The target is a Fido domain-containing protein from a marine sediment metagenome. Its binding site spans helices and loops, mixing exposed hydrophobic side chains with charged ones.

Target sequence: MTNKELVAESNKIEGILRSPTDEEISAFKNFLKLDEITIADLQTFVNVYQPGAKLRNKPGMNVSVGNHSPPLGGPRIEERLQILLDDCNCMADDYLPDIAYTTHMAYERLHPFMDGNGRSGRMLWHWMMGHAHIGRRLGFLHVFYYQTLSC

Starting minibinder, 67 residues: HRFSEQEYFESFARMLRMILDPLGAADGKDSPRAQRLFRELRAARSIDDLDDVYASIARSFFGIDLN

Backbone model:
Amino acid sequence: MTNKELVAESNKIEGILRSPTDEEISAFKNFLKLDEITIADLQTFVNVYQPGAKLRNKPGMNVSVGNHSPPLGGPRIEERLQILLDDCNCMADDYLPDIAYTTHMAYERLHPFMDGNGRSGRMLWHWMMGHAHIGRRLGFLHVFYYQTLSC
Amino acid sequence: HRFSEQEYFESFARMLRMILDPLGAADGKDSPRAQRLFRELRAARSIDDLDDVYASIARSFFGIDLN
């Protein structure tokens, strides 16, 4: 799948059926080029895909994802996200497929932003998966995506 | 690069099981397509075989051709 097709499938999982914007495609390509991922990089990505969606770093910034209740909003969200990113950055060139997938699941269970967590979490997985063939097939999951996370 | 081809193969197979398990459960008791894909996964001997299983999951559960 091309970058445009991957962005389109990632949007479709969230129910967004319009064609990807040039800004969305550029944000995807620019994220893939990063040597290390910071919380600011994730926020920049989320700002393109879901403007105004903030890190849940204050009490009361609570969300639900189907039957899953992510941790309550507050400073521990940022702390947990930083730990996850430290692990990602430590292993960037050496991720095994199942480790990258479990890290992606941990990101989605944390749900660190008020919105855009699906698209940013899939972005992080593509970045970890450095091996384009497996990461470029994630888009086929749009119908059952959240069922594949229920483990 | 730090991992052997066998370690990568085993990791890829574990990922495919983590994907397939909940798809089979959602498909219902004794899902015939999930059981077929589990058999194909167990029979896999190479990364190319695992890639074929991944493509078969896409076709069987999502109607997507990854060719």

All structures and outcomes here come from computation, not experiment. At the start, the binder's helix 1 lies along target residues Leu96 to Thr102, while its helix 3 reaches target Arg137 and Phe144. Each variant is built on and compared with the baseline, the best design so far.

Q: What happens with E7I and S11H in helix 1, plus F61K and F62L in helix 3?

A: Predicted affinity decreases sharply, so the baseline stays. No reliable binding pose emerges. Binder Ser11 normally hydrogen-bonds to the backbone and side chain of target Asp98, where a bulkier histidine may not fit, and binder Phe62 rests against target Phe144. With four mutations at once, the cause remains open.

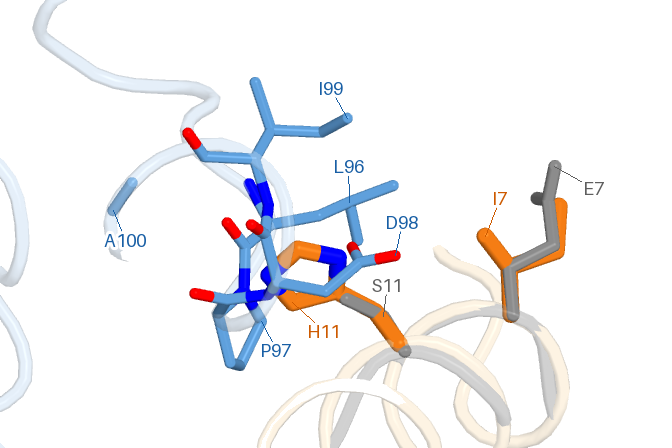
S11H and E7I overlaid on the baseline pose near target Leu96 to Ala100, with old side chains gray, new ones orange and target residues blue. Dashes in these pictures mark polar contacts in a single prediction; the discussion ignores those that don't recur across predictions.

Q: What does R14Y do in helix 1?

A: It decreases predicted affinity and is dropped. Binder Arg14 both lies against target Asp98 and forms a salt bridge with it. Tyrosine keeps the contact but has no positive charge, so the missing bridge probably explains the loss.

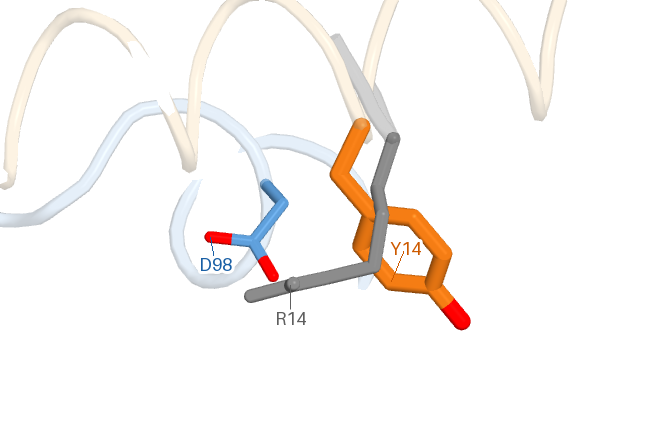
R14Y beside target Asp98.

Q: Suppose E7D shortens an acidic side chain in helix 1?

A: Predicted affinity holds about level, and the baseline stands. Glutamate and aspartate carry the same charge and both only graze target Leu96, so there seems little to gain or lose.

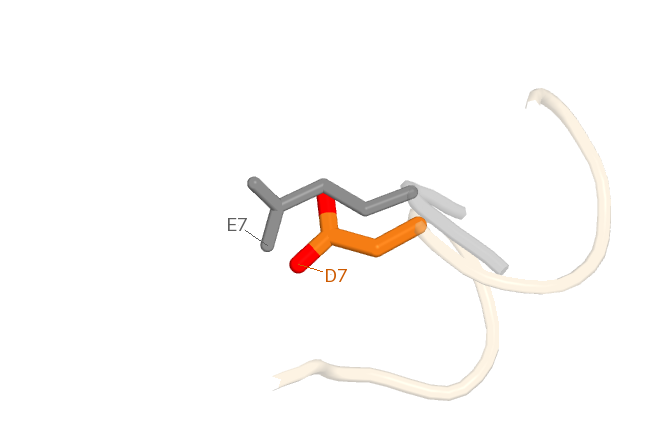
E7D, with no target residue near enough to show.

Q: How about F61I, replacing a ring in helix 3 with a branched chain?

A: Predicted affinity is essentially unchanged, and the binder keeps Phe61. Neither side chain makes lasting contact with the target, which likely explains the tolerance.

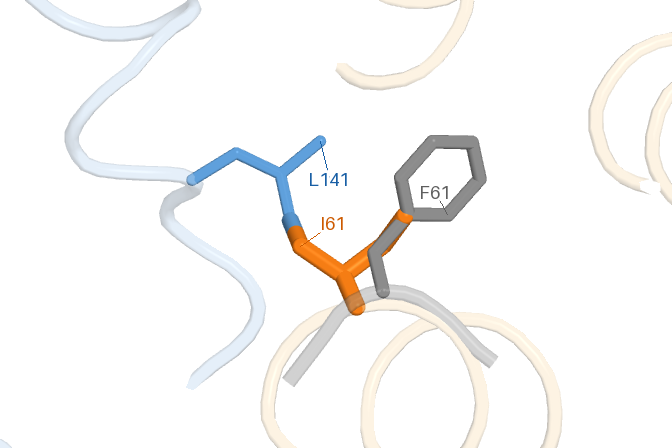
F61I near target Leu141, with the old binder overlaid on the new pose.

Q: What follows from M18I in helix 1?

A: There is no real change in predicted affinity, so methionine stays. Binder Met18 touches target Asp98, Tyr101 and Thr102, whereas the shorter isoleucine reaches only Tyr101. Elsewhere, binder Leu66 picks up target Phe140, perhaps compensating.

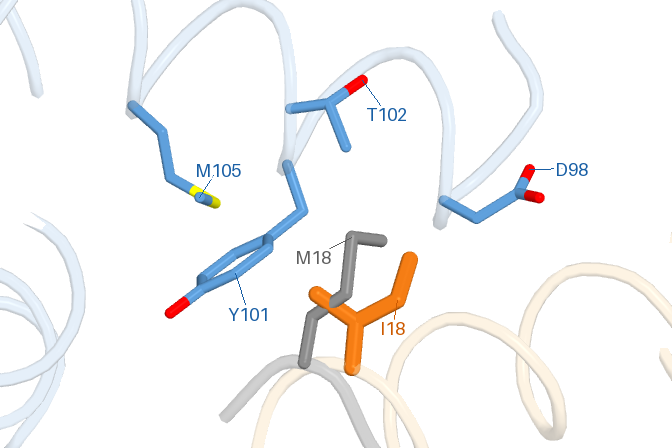
M18I among target Asp98, Tyr101, Thr102 and Met105.

Q: And if A58L enlarges a side chain in helix 3?

A: Predicted affinity stays about the same, and the mutation is left behind. The binder shifts its pose, but leucine, like alanine, finds no consistent partner on the target. Extra hydrophobic surface presumably needs something to bury against.

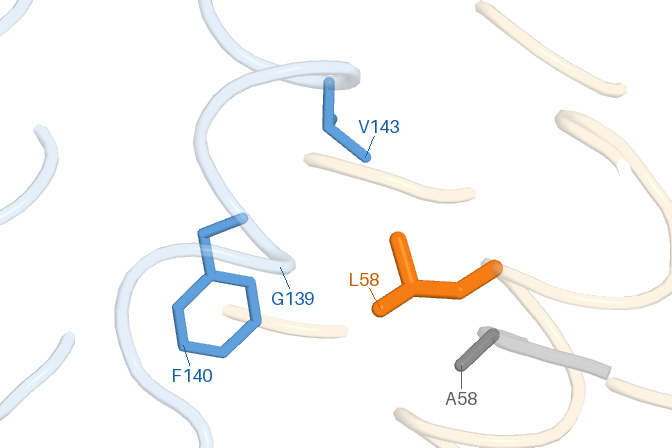
A58L near target Gly139, Phe140 and Val143.

Q: How does Y54I, also in helix 3, compare?

A: It roughly ties in predicted affinity and is not adopted. Binder Tyr54 skims target Leu138 and Phe140. Isoleucine settles against Leu138, and binder Asp51 gains packing with target Arg137. The contacts do not explain why this brings no benefit.

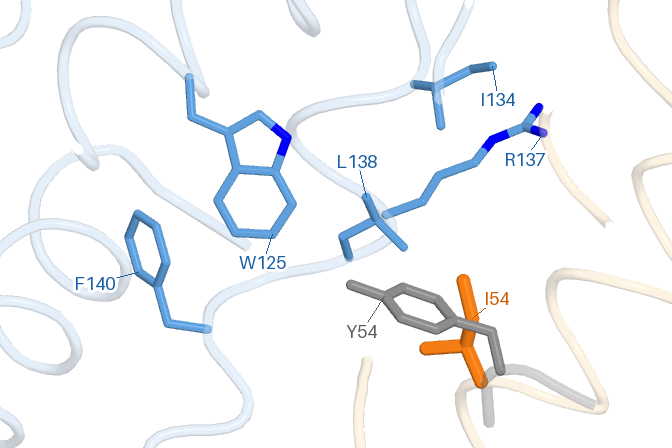
Y54I with target Trp125, Ile134, Arg137, Leu138 and Phe140.

Q: What if F12W and R14K in helix 1 join D51K and A58F in helix 3?

A: Together they leave predicted affinity about where it was, so the starting design remains the baseline. The larger binder Trp12 reaches target Pro97, Ile134 and Leu138, where phenylalanine only brushes Pro97. Binder Lys14, still positive, preserves the salt bridge to target Asp98.

Binder Lys51 gives up the bridge to target Arg137 for packing and a backbone hydrogen bond at Ile134. The pose shifts, binder Phe58 meets target Phe144, and binder Tyr8 hydrogen-bonds to target Asp94. Gains and losses may cancel.

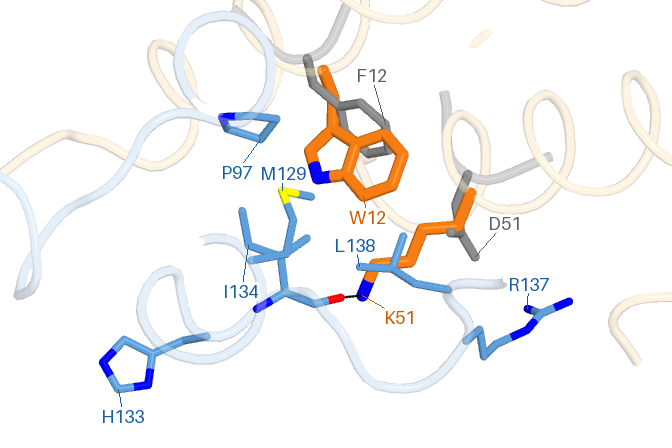
F12W and D51K near target Pro97, Ile134, Arg137 and Leu138.

Q: What comes of E7S and L23A in helix 1, F62Q in helix 3 and I64M in the following loop?

A: Predicted affinity decreases steeply, and the set is discarded. The variant cannot be placed on the target with confidence. In the baseline, binder Leu23 contacts target Thr148 and binder Phe62 contacts target Phe144, while the other two positions hardly engage. Shrinking the leucine and making the phenylalanine polar plausibly removes useful packing, though neither mutation is tested alone.

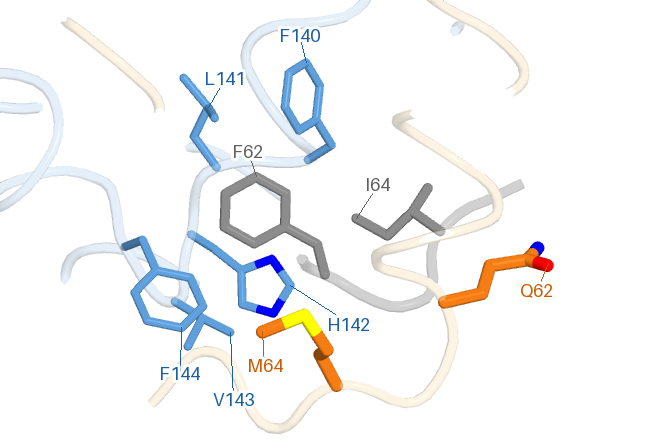
F62Q and I64M overlaid on the baseline pose beside target Phe140 to Phe144.

Q: What is the effect of F3Y, adding a hydroxyl in the binder's N-terminal loop?

A: Predicted affinity increases, and this variant becomes the baseline. Binder Phe3 lies against target Asp94 and Leu96. Tyrosine retains both contacts, adds target Tyr95, and hydrogen-bonds to the backbone of Asp94 and Tyr95. Loops often leave backbone groups exposed, which may be why a ring with a polar tip suits this spot.

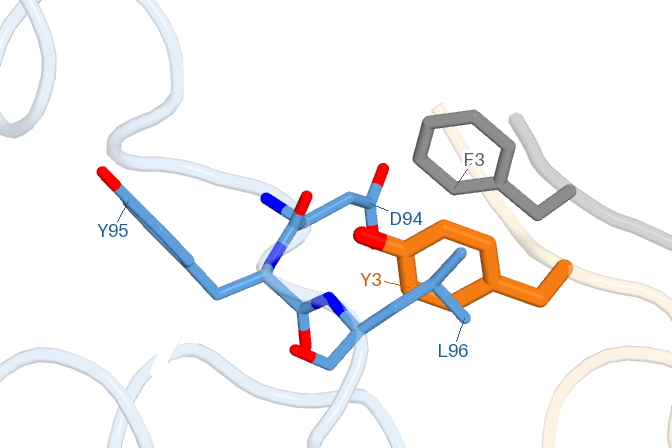
F3Y beside target Asp94, Tyr95 and Leu96.

Q: Where does P22K, late in helix 1, take us?

A: To a decrease in predicted affinity, so proline stays. Binder Pro22 makes only glancing contact with target Thr148. Lysine brings a positive charge close to target Arg109, and repulsion is a likely cost. Binder Ile47 also loses touch with target Ile134.

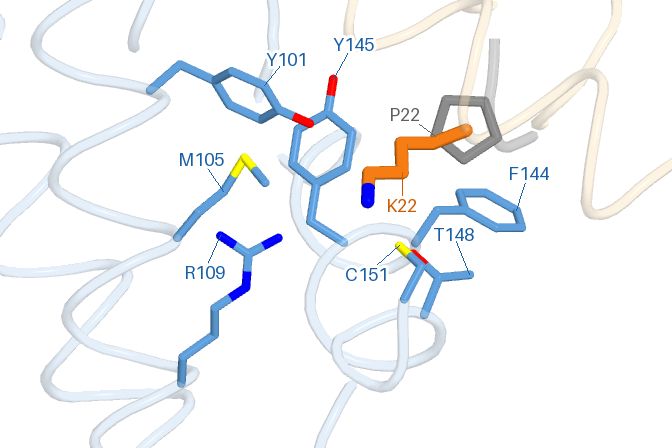
P22K with nearby target residues, including Arg109 and Thr148.

Q: What about I19K, a turn earlier in that helix?

A: The decrease in predicted affinity is large, and isoleucine is retained. Binder Ile19 nestles against target Tyr101 and Leu141, whereas lysine lies against Tyr101 and Phe144. These largely hydrophobic surroundings probably compensate poorly for taking water away from a charge. Binder Met18 also loses target Asp98, and binder Ile47 loses target Ile134.

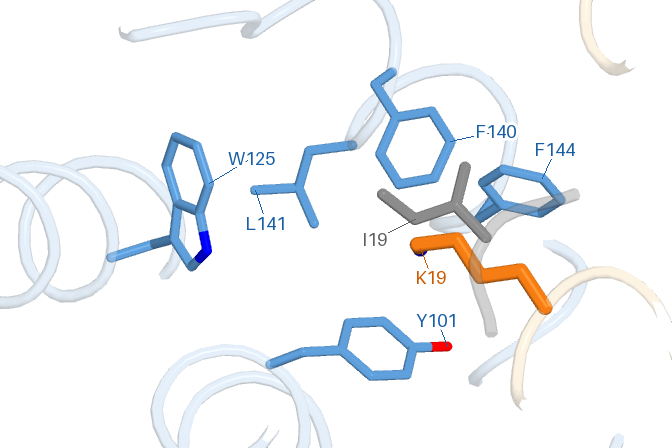
I19K among target Tyr101, Trp125, Phe140, Leu141 and Phe144.

Q: How does Y3F in the loop fare alongside Y8L, M15F and I19V in helix 1?

A: Predicted affinity decreases greatly, and none is kept. Binder Phe3 forfeits the backbone hydrogen bonds, undoing the earlier gain. The smaller Leu8 and Val19 lose target Ile134 and Tyr101, respectively, and binder Met18 and Ile47 shed contacts too.

Yet binder Phe15 additionally reaches target Trp125, Leu138 and Leu141, and binder Tyr54 and Ile64 gain contacts. New contacts evidently do not guarantee a better design, although the individual effects cannot be separated here.

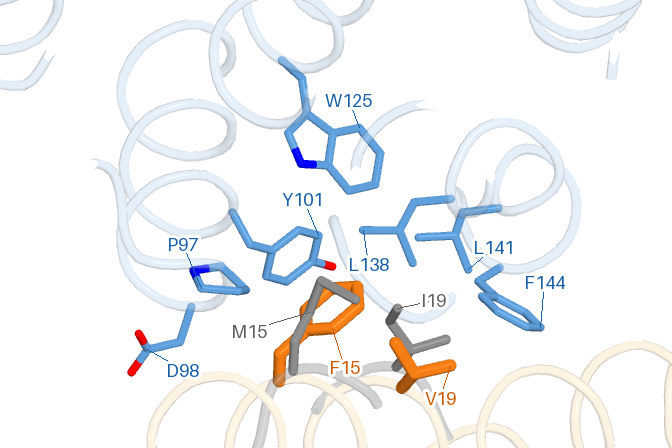
M15F and I19V near target Tyr101, Trp125, Leu138 and Leu141.

Q: What happens when Y8K puts a charge early in helix 1?

A: Predicted affinity increases, and Y8K joins F3Y in the baseline. Binder Tyr8 leans on target Pro97 and Ile134. Lysine instead forms a salt bridge with target Asp94 and a hydrogen bond to the backbone of Ala132, while binder Met15 gains target Met129. Pairing with this acidic loop appears to be worth more than the ring's packing.

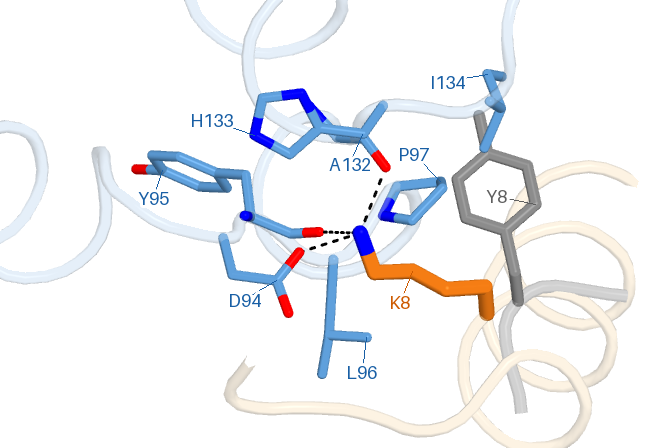
Y8K near target Asp94, Pro97, Ala132 and Ile134.

Q: And R14M in helix 1?

A: Predicted affinity decreases, so arginine stays. Methionine still touches target Asp98 but cannot form the salt bridge. Elsewhere, binder Leu23 and Phe62 gain target Phe144, and binder Tyr54 trades target Leu141 for Arg137. Taken with R14Y and the tolerated variant containing R14K, this suggests that the positive charge matters.

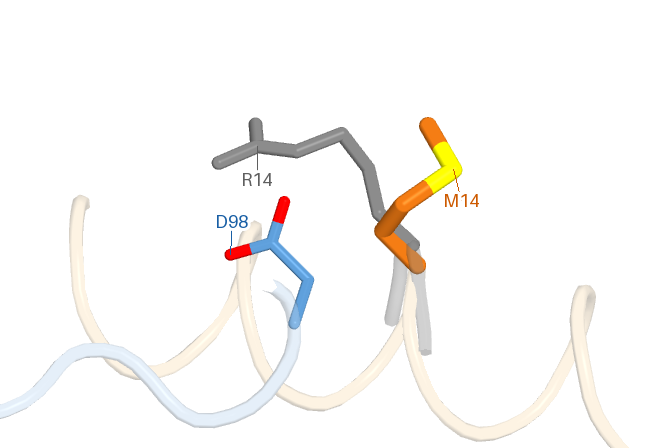
R14M beside target Asp98.

Q: What results from K8D and M18I in helix 1 with D51N and Y54T in helix 3?

A: A large decrease in predicted affinity, leaving the baseline as it is. The modelled pose is too uncertain to interpret. Aspartate at binder position 8 could repel target Asp94, the lysine's partner. Threonine may be too short to replace binder Tyr54, which in this baseline contacts target Leu138 and Leu141 and hydrogen-bonds to the Gly139 backbone. M18I was neutral earlier, and D51N alters a residue touching target Arg136, but no single cause is isolated.

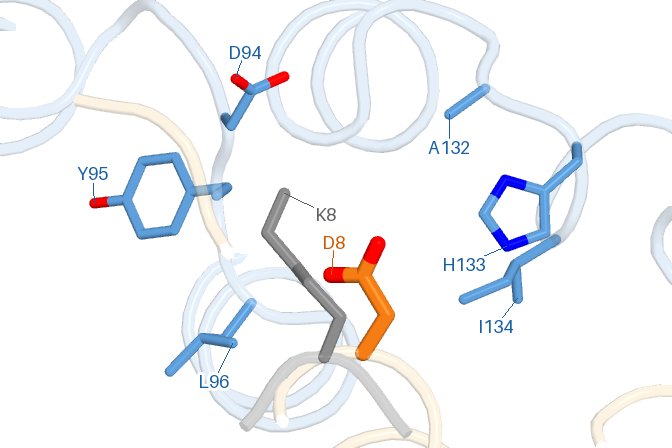
K8D near target Asp94 to Leu96 and Ala132 to Ile134.

Q: What do G24A in helix 1, D51T in helix 3, and I64R and L66V in the C-terminal loop do together?

A: They increase predicted affinity, and all four enter the baseline. Binder Ile64 scarcely reaches target Glu9, whereas the long, positive arginine forms a salt bridge with it and hydrogen-bonds to the backbone of target Leu138. Binder Thr51 exchanges aspartate's contact with target Arg136 for a hydrogen bond to Arg137 and packing against Arg137 and Leu138. Binder position 24 still has no stable contact, and position 66 remains marginal.

Elsewhere, binder Asp48 gains a salt bridge to target Arg137, and binder Tyr3 and Lys8 gain packing against target Tyr95, while contacts with target Met129, Ala132 and Ile134 are lost. The new charge pairs are plausible contributors, but the credit belongs to the set.

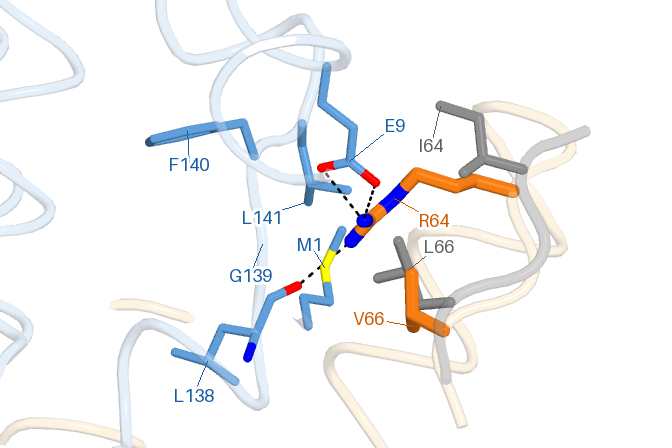
I64R and L66V near target Met1, Glu9 and Leu138 to Leu141.

The best design carries F3Y, Y8K, G24A, D51T, I64R and L66V. Its predicted affinity is far above the starting design's, and its interface is modelled with confidence.

Final sequence: HRYSEQEKFESFARMLRMILDPLAAADGKDSPRAQRLFRELRAARSIDDLTDVYASIARSFFGRDVN

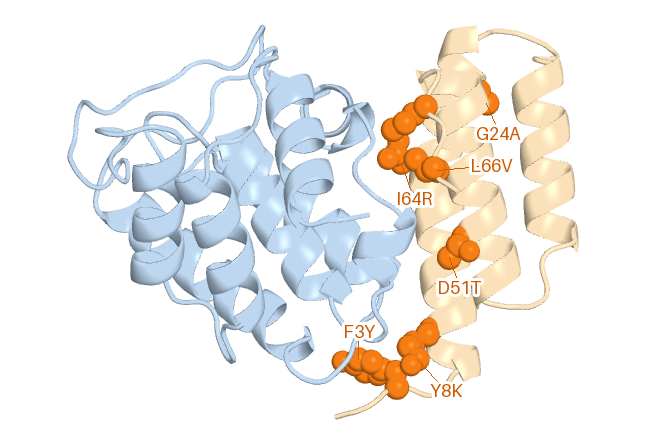
The final complex, with the target pale blue, the binder pale orange and side chains that differ from the start as orange spheres.

For this target, the predictions favor a hydrophobic center bordered by matched charges and hydrogen bonds. Along the target's acidic stretch, they favor tyrosine at binder position 3 for the loop around Asp94, lysine at 8 for Asp94 itself, and a positive side chain at 14 for Asp98. Single mutations support each choice. The small binder Ser11 also hydrogen-bonds to target Asp98, though it is never changed alone.

In the center, the binder's nonpolar Phe12, Met15, Met18 and Ile19 cover the target surface around Pro97 and Tyr101, while its aromatic Tyr54 and Phe62 cover target Leu138 and Leu141 to Val143. At the edge, the favored design pairs binder Asp48 and Thr51 with target Arg137, and binder Arg64 with target Glu9, on evidence from a combined variant.

The predictions argue against removing the charge at binder position 14, placing lysine in the hydrophobic patch at 19, or bringing a positive charge toward target Arg109 from 22. Less directly, they caution against bulk at 11, an acid at 8 and losing the ring at 62.